Nanobody variants against squalene synthase HpnD

The target is squalene synthase HpnD from Verrucomicrobiota.

Target sequence: MSDCSPEEITKKSKSNLAFALYGLPKKRRTDMVTFYAFCRIVDDLADETEKPKKEREAELLRWKNGIENGFSSPNEIQLRIEDLINRHGIERELFIDLIRGMEMDLNGEAYETFDDLKLYCYRVASVVGLISLKLFGANFERSMDYAINLGYALQLTNIIRDLAEDYSLGRVYLPHEEIVSFGLSNNTLVESSGSKSFLELMKFQAERADVFYNIANEKLPPEDFRALKTARSMGKIYRSLLTKMKKDNFRVVEKRYRINSFKKIFLMIVS

Starting nanobody, numbered sequentially along the chain: DVQLQASGGGSVQAGGSLRLSCVASQNISSFYFMGWYRQVPGSQRERVALISPYNIDYAGSVEGRFTISRDNAKNSIYLQMNNLKPEDSAVYYCRASFVNSYWGQGTQVTVSS

In silico complex, binder last:
Amino acid sequence: MSDCSPEEITKKSKSNLAFALYGLPKKRRTDMVTFYAFCRIVDDLADETEKPKKEREAELLRWKNGIENGFSSPNEIQLRIEDLINRHGIERELFIDLIRGMEMDLNGEAYETFDDLKLYCYRVASVVGLISLKLFGANFERSMDYAINLGYALQLTNIIRDLAEDYSLGRVYLPHEEIVSFGLSNNTLVESSGSKSFLELMKFQAERADVFYNIANEKLPPEDFRALKTARSMGKIYRSLLTKMKKDNFRVVEKRYRINSFKKIFLMIVS
Amino acid sequence: DVQLQASGGGSVQAGGSLRLSCVASQNISSFYFMGWYRQVPGSQRERVALISPYNIDYAGSVEGRFTISRDNAKNSIYLQMNNLKPEDSAVYYCRASFVNSYWGQGTQVTVSS
């Protein structure tokens, strides 16, 4: 959910979605499916290679204009998104920011500083969390800092986990100045796997992600513990993934880290 | 909230030296990266020097001429700029970062031939 790689969420979400939606009222389950469908649509436009870039840009712009100003001939999903926005009183700017994050992916943006990466993480992850607060019925004002910082933590965890896959697609999300400060380069980052410099860079990235998990936990109001059970469970699952990567010395080139199904179920029950 | 105050800019002849200072309002030991950046009007801001616990990195154009240093006791970082060239003229900004990032307002360096 807070992972702003909707395709990755979708690939795992048949099981994760079933567990996350278990116990929610039917109306909220329907709203969550509608929102996930929106996330998939805009993420596919950013990641699709079969359509020309200009066509994908135009489709993202039509979505952005339609959310901002209304759709003139809305399809079913557009009608359901409009209904969802109105019923939950969701600021339209949150949906627009998510689309802006997809535009950054479409344009292959590189990030020089953590400030640049953090804006991207806000748009593709924190915003998903903020919209989800409305859909879970949480107190938006009191829980927004939780959602924002959990979004940062989850997205940074994904960037660490997916380093090799992203690299094979021509993408390096880690800030260029940080890579260079550890004596590495974007062009040889994956080839440097196993070196001391690579390990220290990855340890630093994980340490920063852990700080955001801690900040999120500090910002979680007790009154929303129940409403945010799904988000809290996702946080525990992804943090355990980060811990596993740290214990393995970040073997992200050699293997893909997977979340154990029993551990995922166990964390949801314990929540 | 952290505030950074940069100072030490000014005008100097080519071949001369300047020392920039940046003072933080809080203990800087919590910032993993600290650095100096510069910007010429109409151009993108460029990294000049970056200091971390593991390494110090310099832009190729200033390597051997500039030295960044960090004094945690004084909550300060410095940029010693030697053998200055006209192309070093810019507004220089200091930065401190970890989970949040903070920028100084900038100090003008002008190097005349």
């Amino acid at each position: 959910m807070s992972d702003c790689s909707p395709e990755e969420i979708t690939k795992k979400s048949k099981s994760n979605l079933a567990f996350a939606l278990y116990g929610l009222p039917k109306k909220r389950r329907t709203d969550m499916v509608t929102f996930y469908a929106f996330c998939r649509i805009v993420d596919d436009l950013a990641d699709e290679t079969e359509k020309p870039k200009k066509e994908r840009e135009a489709e993202l712009l039509r979505w952005k204009n339609g959310i901002e100003n209304g759709f003139s001939s809305p399809n079913e999903i557009q009608l359901r998104i409009e209904d969802l926005i109105n019923r939950h009183g969701i600021e339209r700017e949150l949906f627009i920011d998510l689309i802006r994050g997809m535009e950054m992916d479409l344009n292959g943006e590189a990030y020089e500083t953590f400030d640049d990466l953090k804006l991207y993480c806000y748009r593709v992850a924190s915003v998903v969390g903020l919209i989800s607060l409305k859909l879970f019925g949480a107190n938006f004002e009191r829980s927004m800092d939780y959602a924002i910082n959990l979004g940062y933590a989850l997205q940074l965890t994904n960037i660490i986990r997916d380093l090799a896959e992203d690299y094979s697609l021509g993408r390096v999300y880690l800030p260029h100045e940080e890579i260079v400060s550890f004596g590495l380069s974007n062009n040889t980052l994956v080839e440097s796997s196993g070196s001391k410099s690579f390990l220290e860079l990855m340890k630093f990235q994980a340490e920063r992600a852990d700080v955001f998990y801690n900040i999120a936990n500090e910002k979680l109001p007790p009154e929303d513990f129940r409403a945010l059970k799904t988000a809290r469970s996702m946080g525990k699952i992804y943090r355990s993934l980060l811990t596993k990567m740290k214990k393995d010395n970040f073997r992200v080139v050699e293997k893909r880290y997977r979340i154990n199904s029993f551990k995922k179920i166990f964390l949801m029950i314990v929540s | 909230d952290v505030q950074l105050q940069a100072s030490g800019g000014g005008s100097v002849q080519a071949g001369g030296s300047l020392r920039l200072s940046c003072v933080a309002s809080q203990n800087i030991s919590s910032f993993y990266f600290m650095g100096w950046y510069r910007q010429v009007p109409g151009s993108q801001r460029e990294r000049v020097a970056l200091i971390s616990p593991y390494n110090i990195d310099y832009a190729g154009s200033v390597e051997g001429r500039f030295t960044i240093s960090r004094d945690n006791a004084k909550n300060s970082i410095y940029l010693q700029m030697n053998n200055l060239k006209p192309e070093d003229s810019a507004v220089y900004y200091c930065r401190a970062s970890f989970v949040n990032s903070y920028w100084g307002q900038g100090t003008q360096v002008t190097v005349s031939s």

All structures and binding outcomes here are predictions, with no experimental measurements behind them.

1. Problem: What does the framework replacement R95N do to the starting nanobody? Solution: Predicted affinity is much lower. Binder R95 rests against target T113 and forms salt bridges with D115 and E177, whereas N95 keeps no stable contact. A short, neutral side chain probably lacks both the reach and the charge to link these acidic residues. The starting design remains the running best.

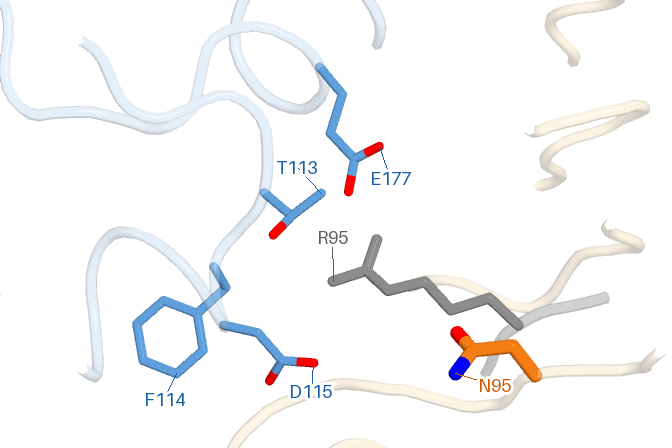
R95N beside target T113, F114, D115 and E177, with the old side chain gray, the new one orange and target residues blue. These views use one predicted model apiece and draw its polar contacts as dashes; the text follows the consensus of the predictions, so the two can differ.

2. Problem: How does Y32W+S101P, in CDR1 and CDR3, compare with the start? Solution: It has far lower predicted affinity and is set aside. Binder Y32 lies against target F182 and F204, and binder S101 hydrogen-bonds to target D115, but the variant cannot be placed reliably. Tryptophan adds bulk, while proline removes a hydroxyl and constrains the backbone; either could be responsible.

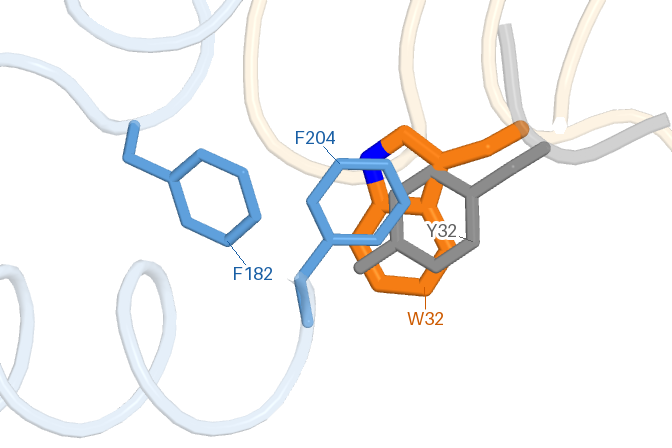
Y32W with target F182 and F204.

3. Problem: What follows from F98D in CDR3? Solution: Predicted affinity is higher, and this variant becomes the running best. Binder F98 sits against target F204, E207, R208 and V211, while D98 only grazes F204. Elsewhere, binder Y32 and Y37 gain hydrogen bonds to target E207 and E112 respectively, and binder F33 trades target F204 for E177. Binder R47 loses its contact with target E177, and binder N55 its bond to the target S181 backbone. The benefit may come from this wider rearrangement, since the aspartate's own contacts do not explain it.

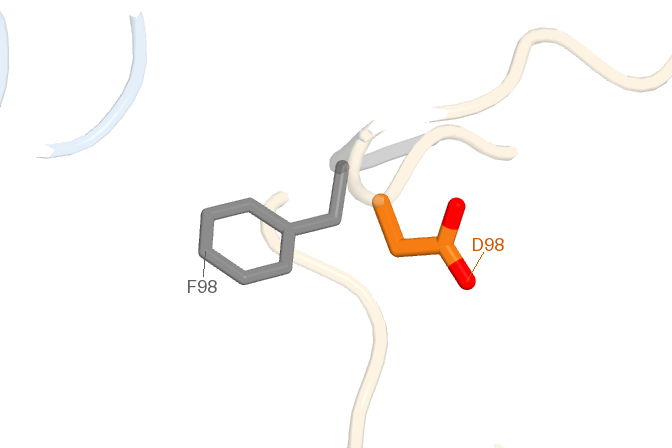
F98D, with the old binder laid onto the new pose and no target residue near enough to draw.

4. Problem: Does V99P, next along CDR3, make a difference? Solution: Predicted affinity is essentially unchanged, so V99 stays. Both side chains nestle against target E207, R208 and V211, suggesting that either compact, nonpolar residue suits this helical surface. P99 adds a backbone hydrogen bond to R208 without evident benefit.

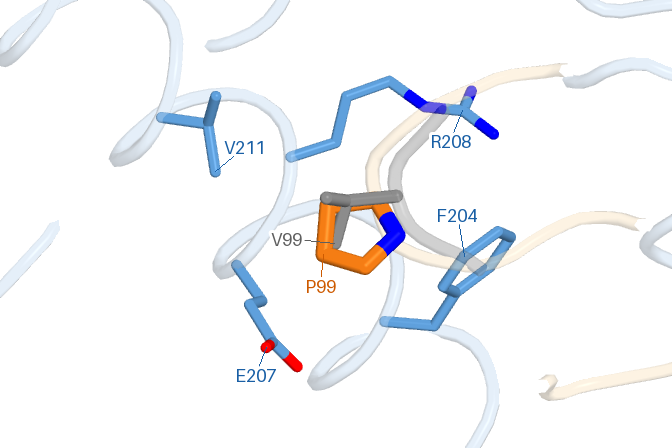
V99P with target F204, E207, R208 and V211.

5. Problem: What is the effect of S101T in CDR3? Solution: The result is much lower predicted affinity, and serine is kept. Binder S101 hydrogen-bonds to target D115, while the threonine variant has no dependable modelled position. Threonine retains a hydroxyl but adds a methyl branch, so limited room or altered loop geometry is a plausible cause.

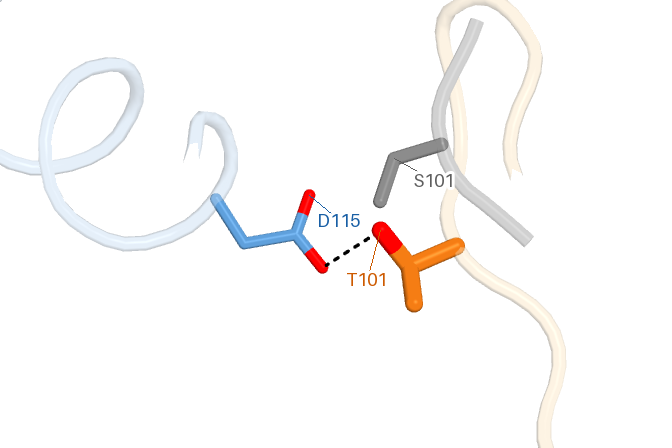
S101T with target D115.

6. Problem: How does D57S+S97R, spanning CDR2 and CDR3, fare? Solution: Predicted affinity is far lower, and neither replacement is retained. In the running best, binder D57 contacts target V180 and binder S97 just brushes target F204. The variant's binding arrangement is uncertain. A long arginine might crowd the interface, or serine might give up the V180 contact, but these effects cannot be separated.

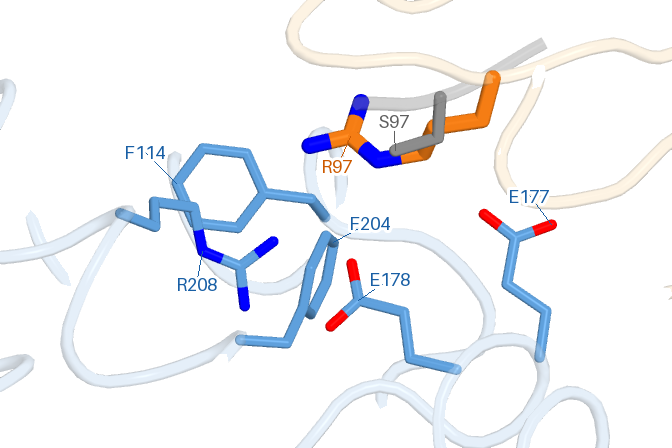
S97R with target F114, E177, E178, F204 and R208.

7. Problem: What happens with F33L in CDR1? Solution: Predicted affinity stays about level, and F33 remains. Leucine meets the same target residues as phenylalanine: E177, E178 and S181. In this design, hydrophobic bulk appears sufficient without an aromatic ring.

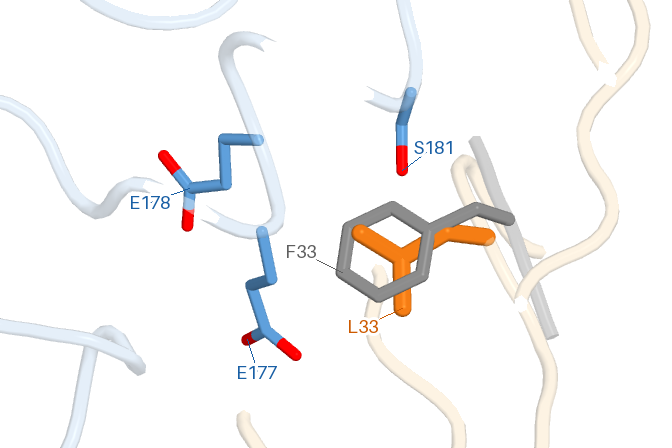
F33L with target E177, E178 and S181.

8. Problem: Where does D98I in CDR3 leave the design? Solution: Its predicted affinity is much lower, so D98 stays. Either residue only skims target F204. Binder R47 gains a hydrogen bond to target H176, while binder Y37 loses both its packing and its hydrogen bond with target E112. That indirect loss may matter, since the Y37 bond to E112 is also missing with phenylalanine at binder position 98.

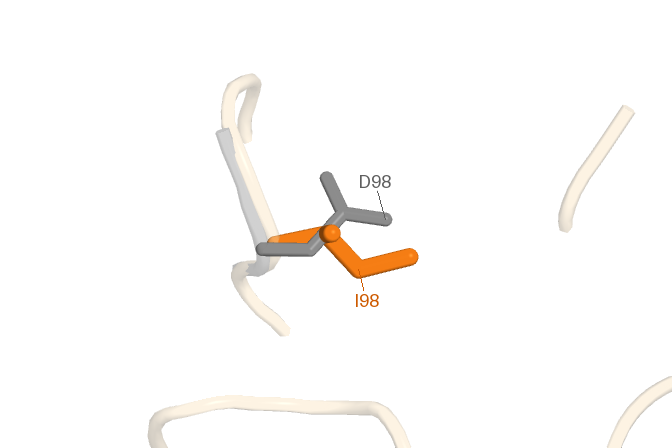
D98I, with no target residue near enough to draw.

9. Problem: What comes of pairing framework and CDR3 replacements in R95N+S101F? Solution: Far lower predicted affinity leaves the running best unchanged. The pair removes the groups behind binder R95's salt bridges to target D115 and E177 and binder S101's hydrogen bond to D115. No trustworthy model of the complex emerges. R95N alone is costly in the starting design, so the phenylalanine's share is unclear.

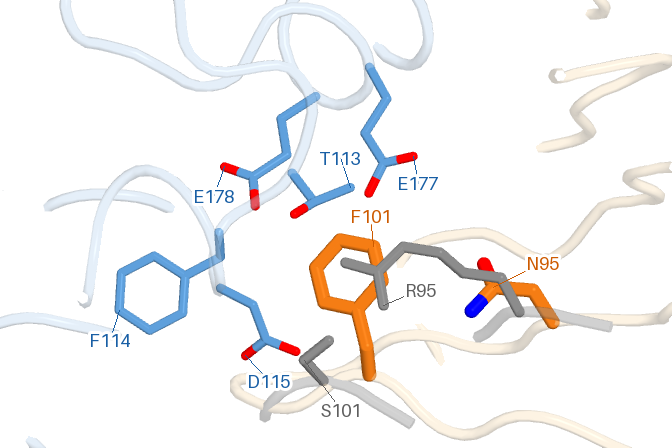
R95N+S101F with target T113, F114, D115, E177 and E178.

10. Problem: How does CDR3 respond to V99I+N100L? Solution: The variant has higher predicted affinity, and both replacements join the running best. Binder I99 keeps valine's contacts with target E207, R208 and V211 and also reaches F204. Neither asparagine nor leucine at binder position 100 holds a lasting contact. The larger hydrophobic surface of I99 may help, although neither replacement is tested alone.

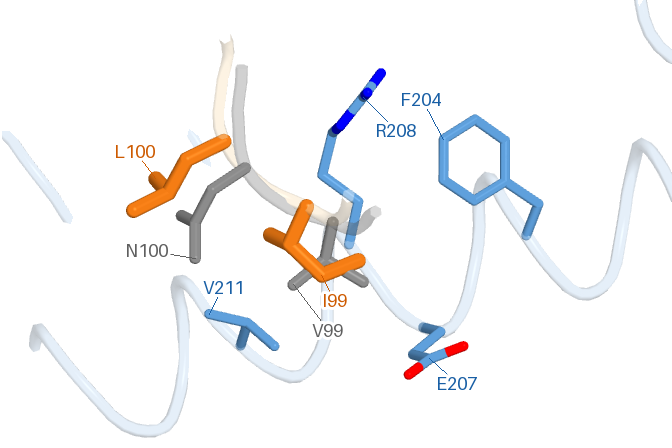
V99I+N100L with target F204, E207, R208 and V211.

11. Problem: What does Y54L+D57W do in CDR2? Solution: Predicted affinity ends up much lower, and the pair is dropped. Binder Y54 lies against target F182 and E200, and binder D57 against target V180. The variant's placement is too uncertain to assign new contacts. Losing the tyrosine ring or accommodating a bulky tryptophan could each disturb the fit.

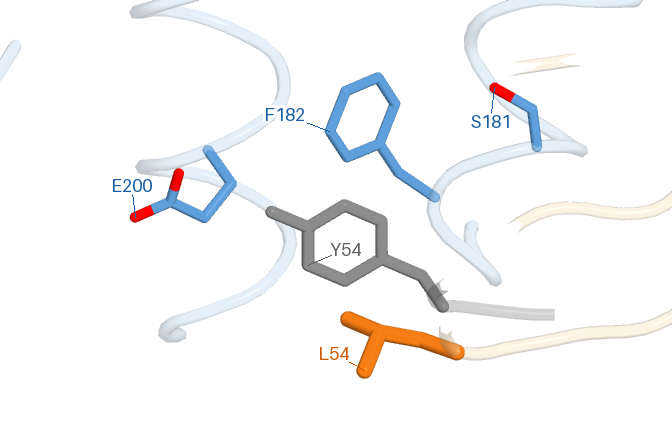
Y54L with target S181, F182 and E200, the variant laid onto the earlier design's pose.

12. Problem: How does N55H+S101N, in CDR2 and CDR3, compare with the running best? Solution: It is far lower in predicted affinity and is not kept. Binder H55 still touches target G183 but lacks asparagine's hydrogen bond to the V180 backbone. Binder N101 preserves the bond to target D115 and adds packing against F114 and D115. The lost backbone bond or the larger residue at position 101 may outweigh those added contacts.

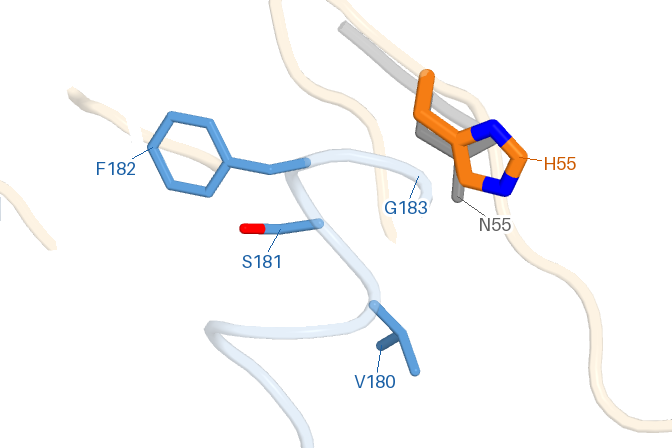
N55H with target V180, S181, F182 and G183.

13. Problem: What is the effect of the framework replacement L50S? Solution: Predicted affinity is sharply lower, so leucine stays. Binder L50 presses against target E177, whereas S50 scarcely reaches target S181. Binder R95 gains packing against E177, but the small, polar serine probably leaves space that leucine fills.

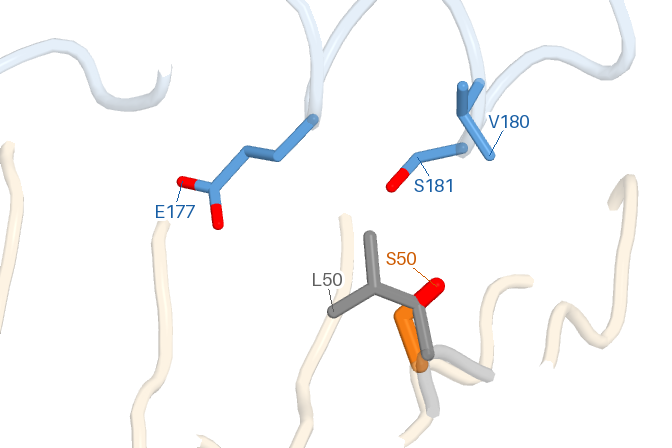
L50S with target E177, V180 and S181.

14. Problem: What results from Y32R+S101G, in CDR1 and CDR3? Solution: Predicted affinity is higher, and both replacements are carried forward. Binder R32 keeps tyrosine's contact with target F204 and exchanges the hydrogen bond to E207 for a salt bridge. Binder G101 gives up serine's bond to target D115, leaving only a glancing contact. Binder F33 shifts from target E177 and E178 to F182 and F204, binder L50 gains target V180, and binder I99 loses target F204. Charge pairing, extra room from glycine and repacking could all contribute, and neither replacement can take sole credit.

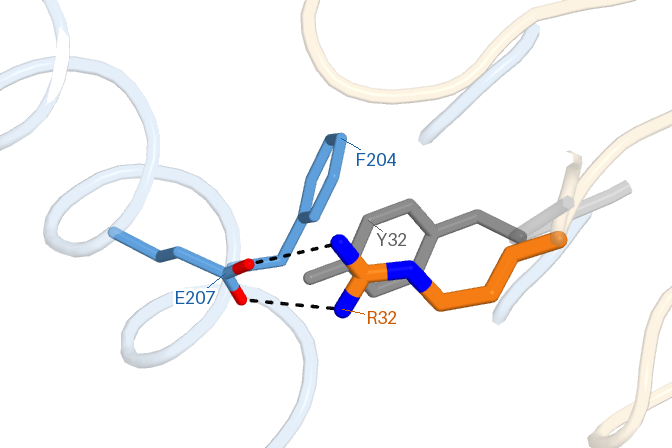
Y32R with target F204 and E207.

The best design overall is Y32R+F98D+V99I+N100L+S101G, with a confidently modelled interface and much higher predicted affinity than the start.

Final sequence: DVQLQASGGGSVQAGGSLRLSCVASQNISSFRFMGWYRQVPGSQRERVALISPYNIDYAGSVEGRFTISRDNAKNSIYLQMNNLKPEDSAVYYCRASDILGYWGQGTQVTVSS

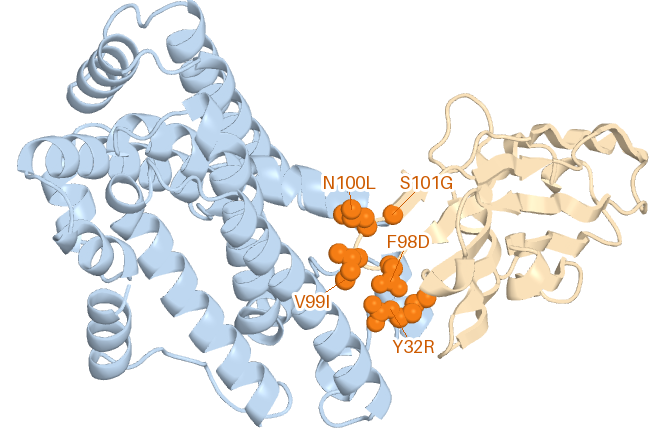
The whole final complex, with the target pale blue, the binder pale orange and side chains that differ from the start as orange spheres.

Against this target, the predictions favor positive side chains facing its acidic residues: binder R95 with target D115 and E177, R47 with target E112, and R32 with target E207. Of these, only R95 is tested by a single replacement. Binder Y37 and W103 add hydrogen bonds to the acidic patch formed by target E112, D115 and E177.

They also favor hydrophobic bulk against the target helices, supplied by binder L50, F33, Y54 and I99. Earlier designs tolerate leucine at 33 and proline at 99. Binder Y54, N55 and D57 appear worth keeping, though the evidence comes only from paired replacements.

At binder position 98, aspartate is preferred over phenylalanine or isoleucine, even though it ends up near the like charge of target E207. Position 101 appears to need a very small residue, serine or glycine, more than a hydrogen bond. The predictions argue against larger residues there, and against trading binder R95 or L50 for short polar side chains.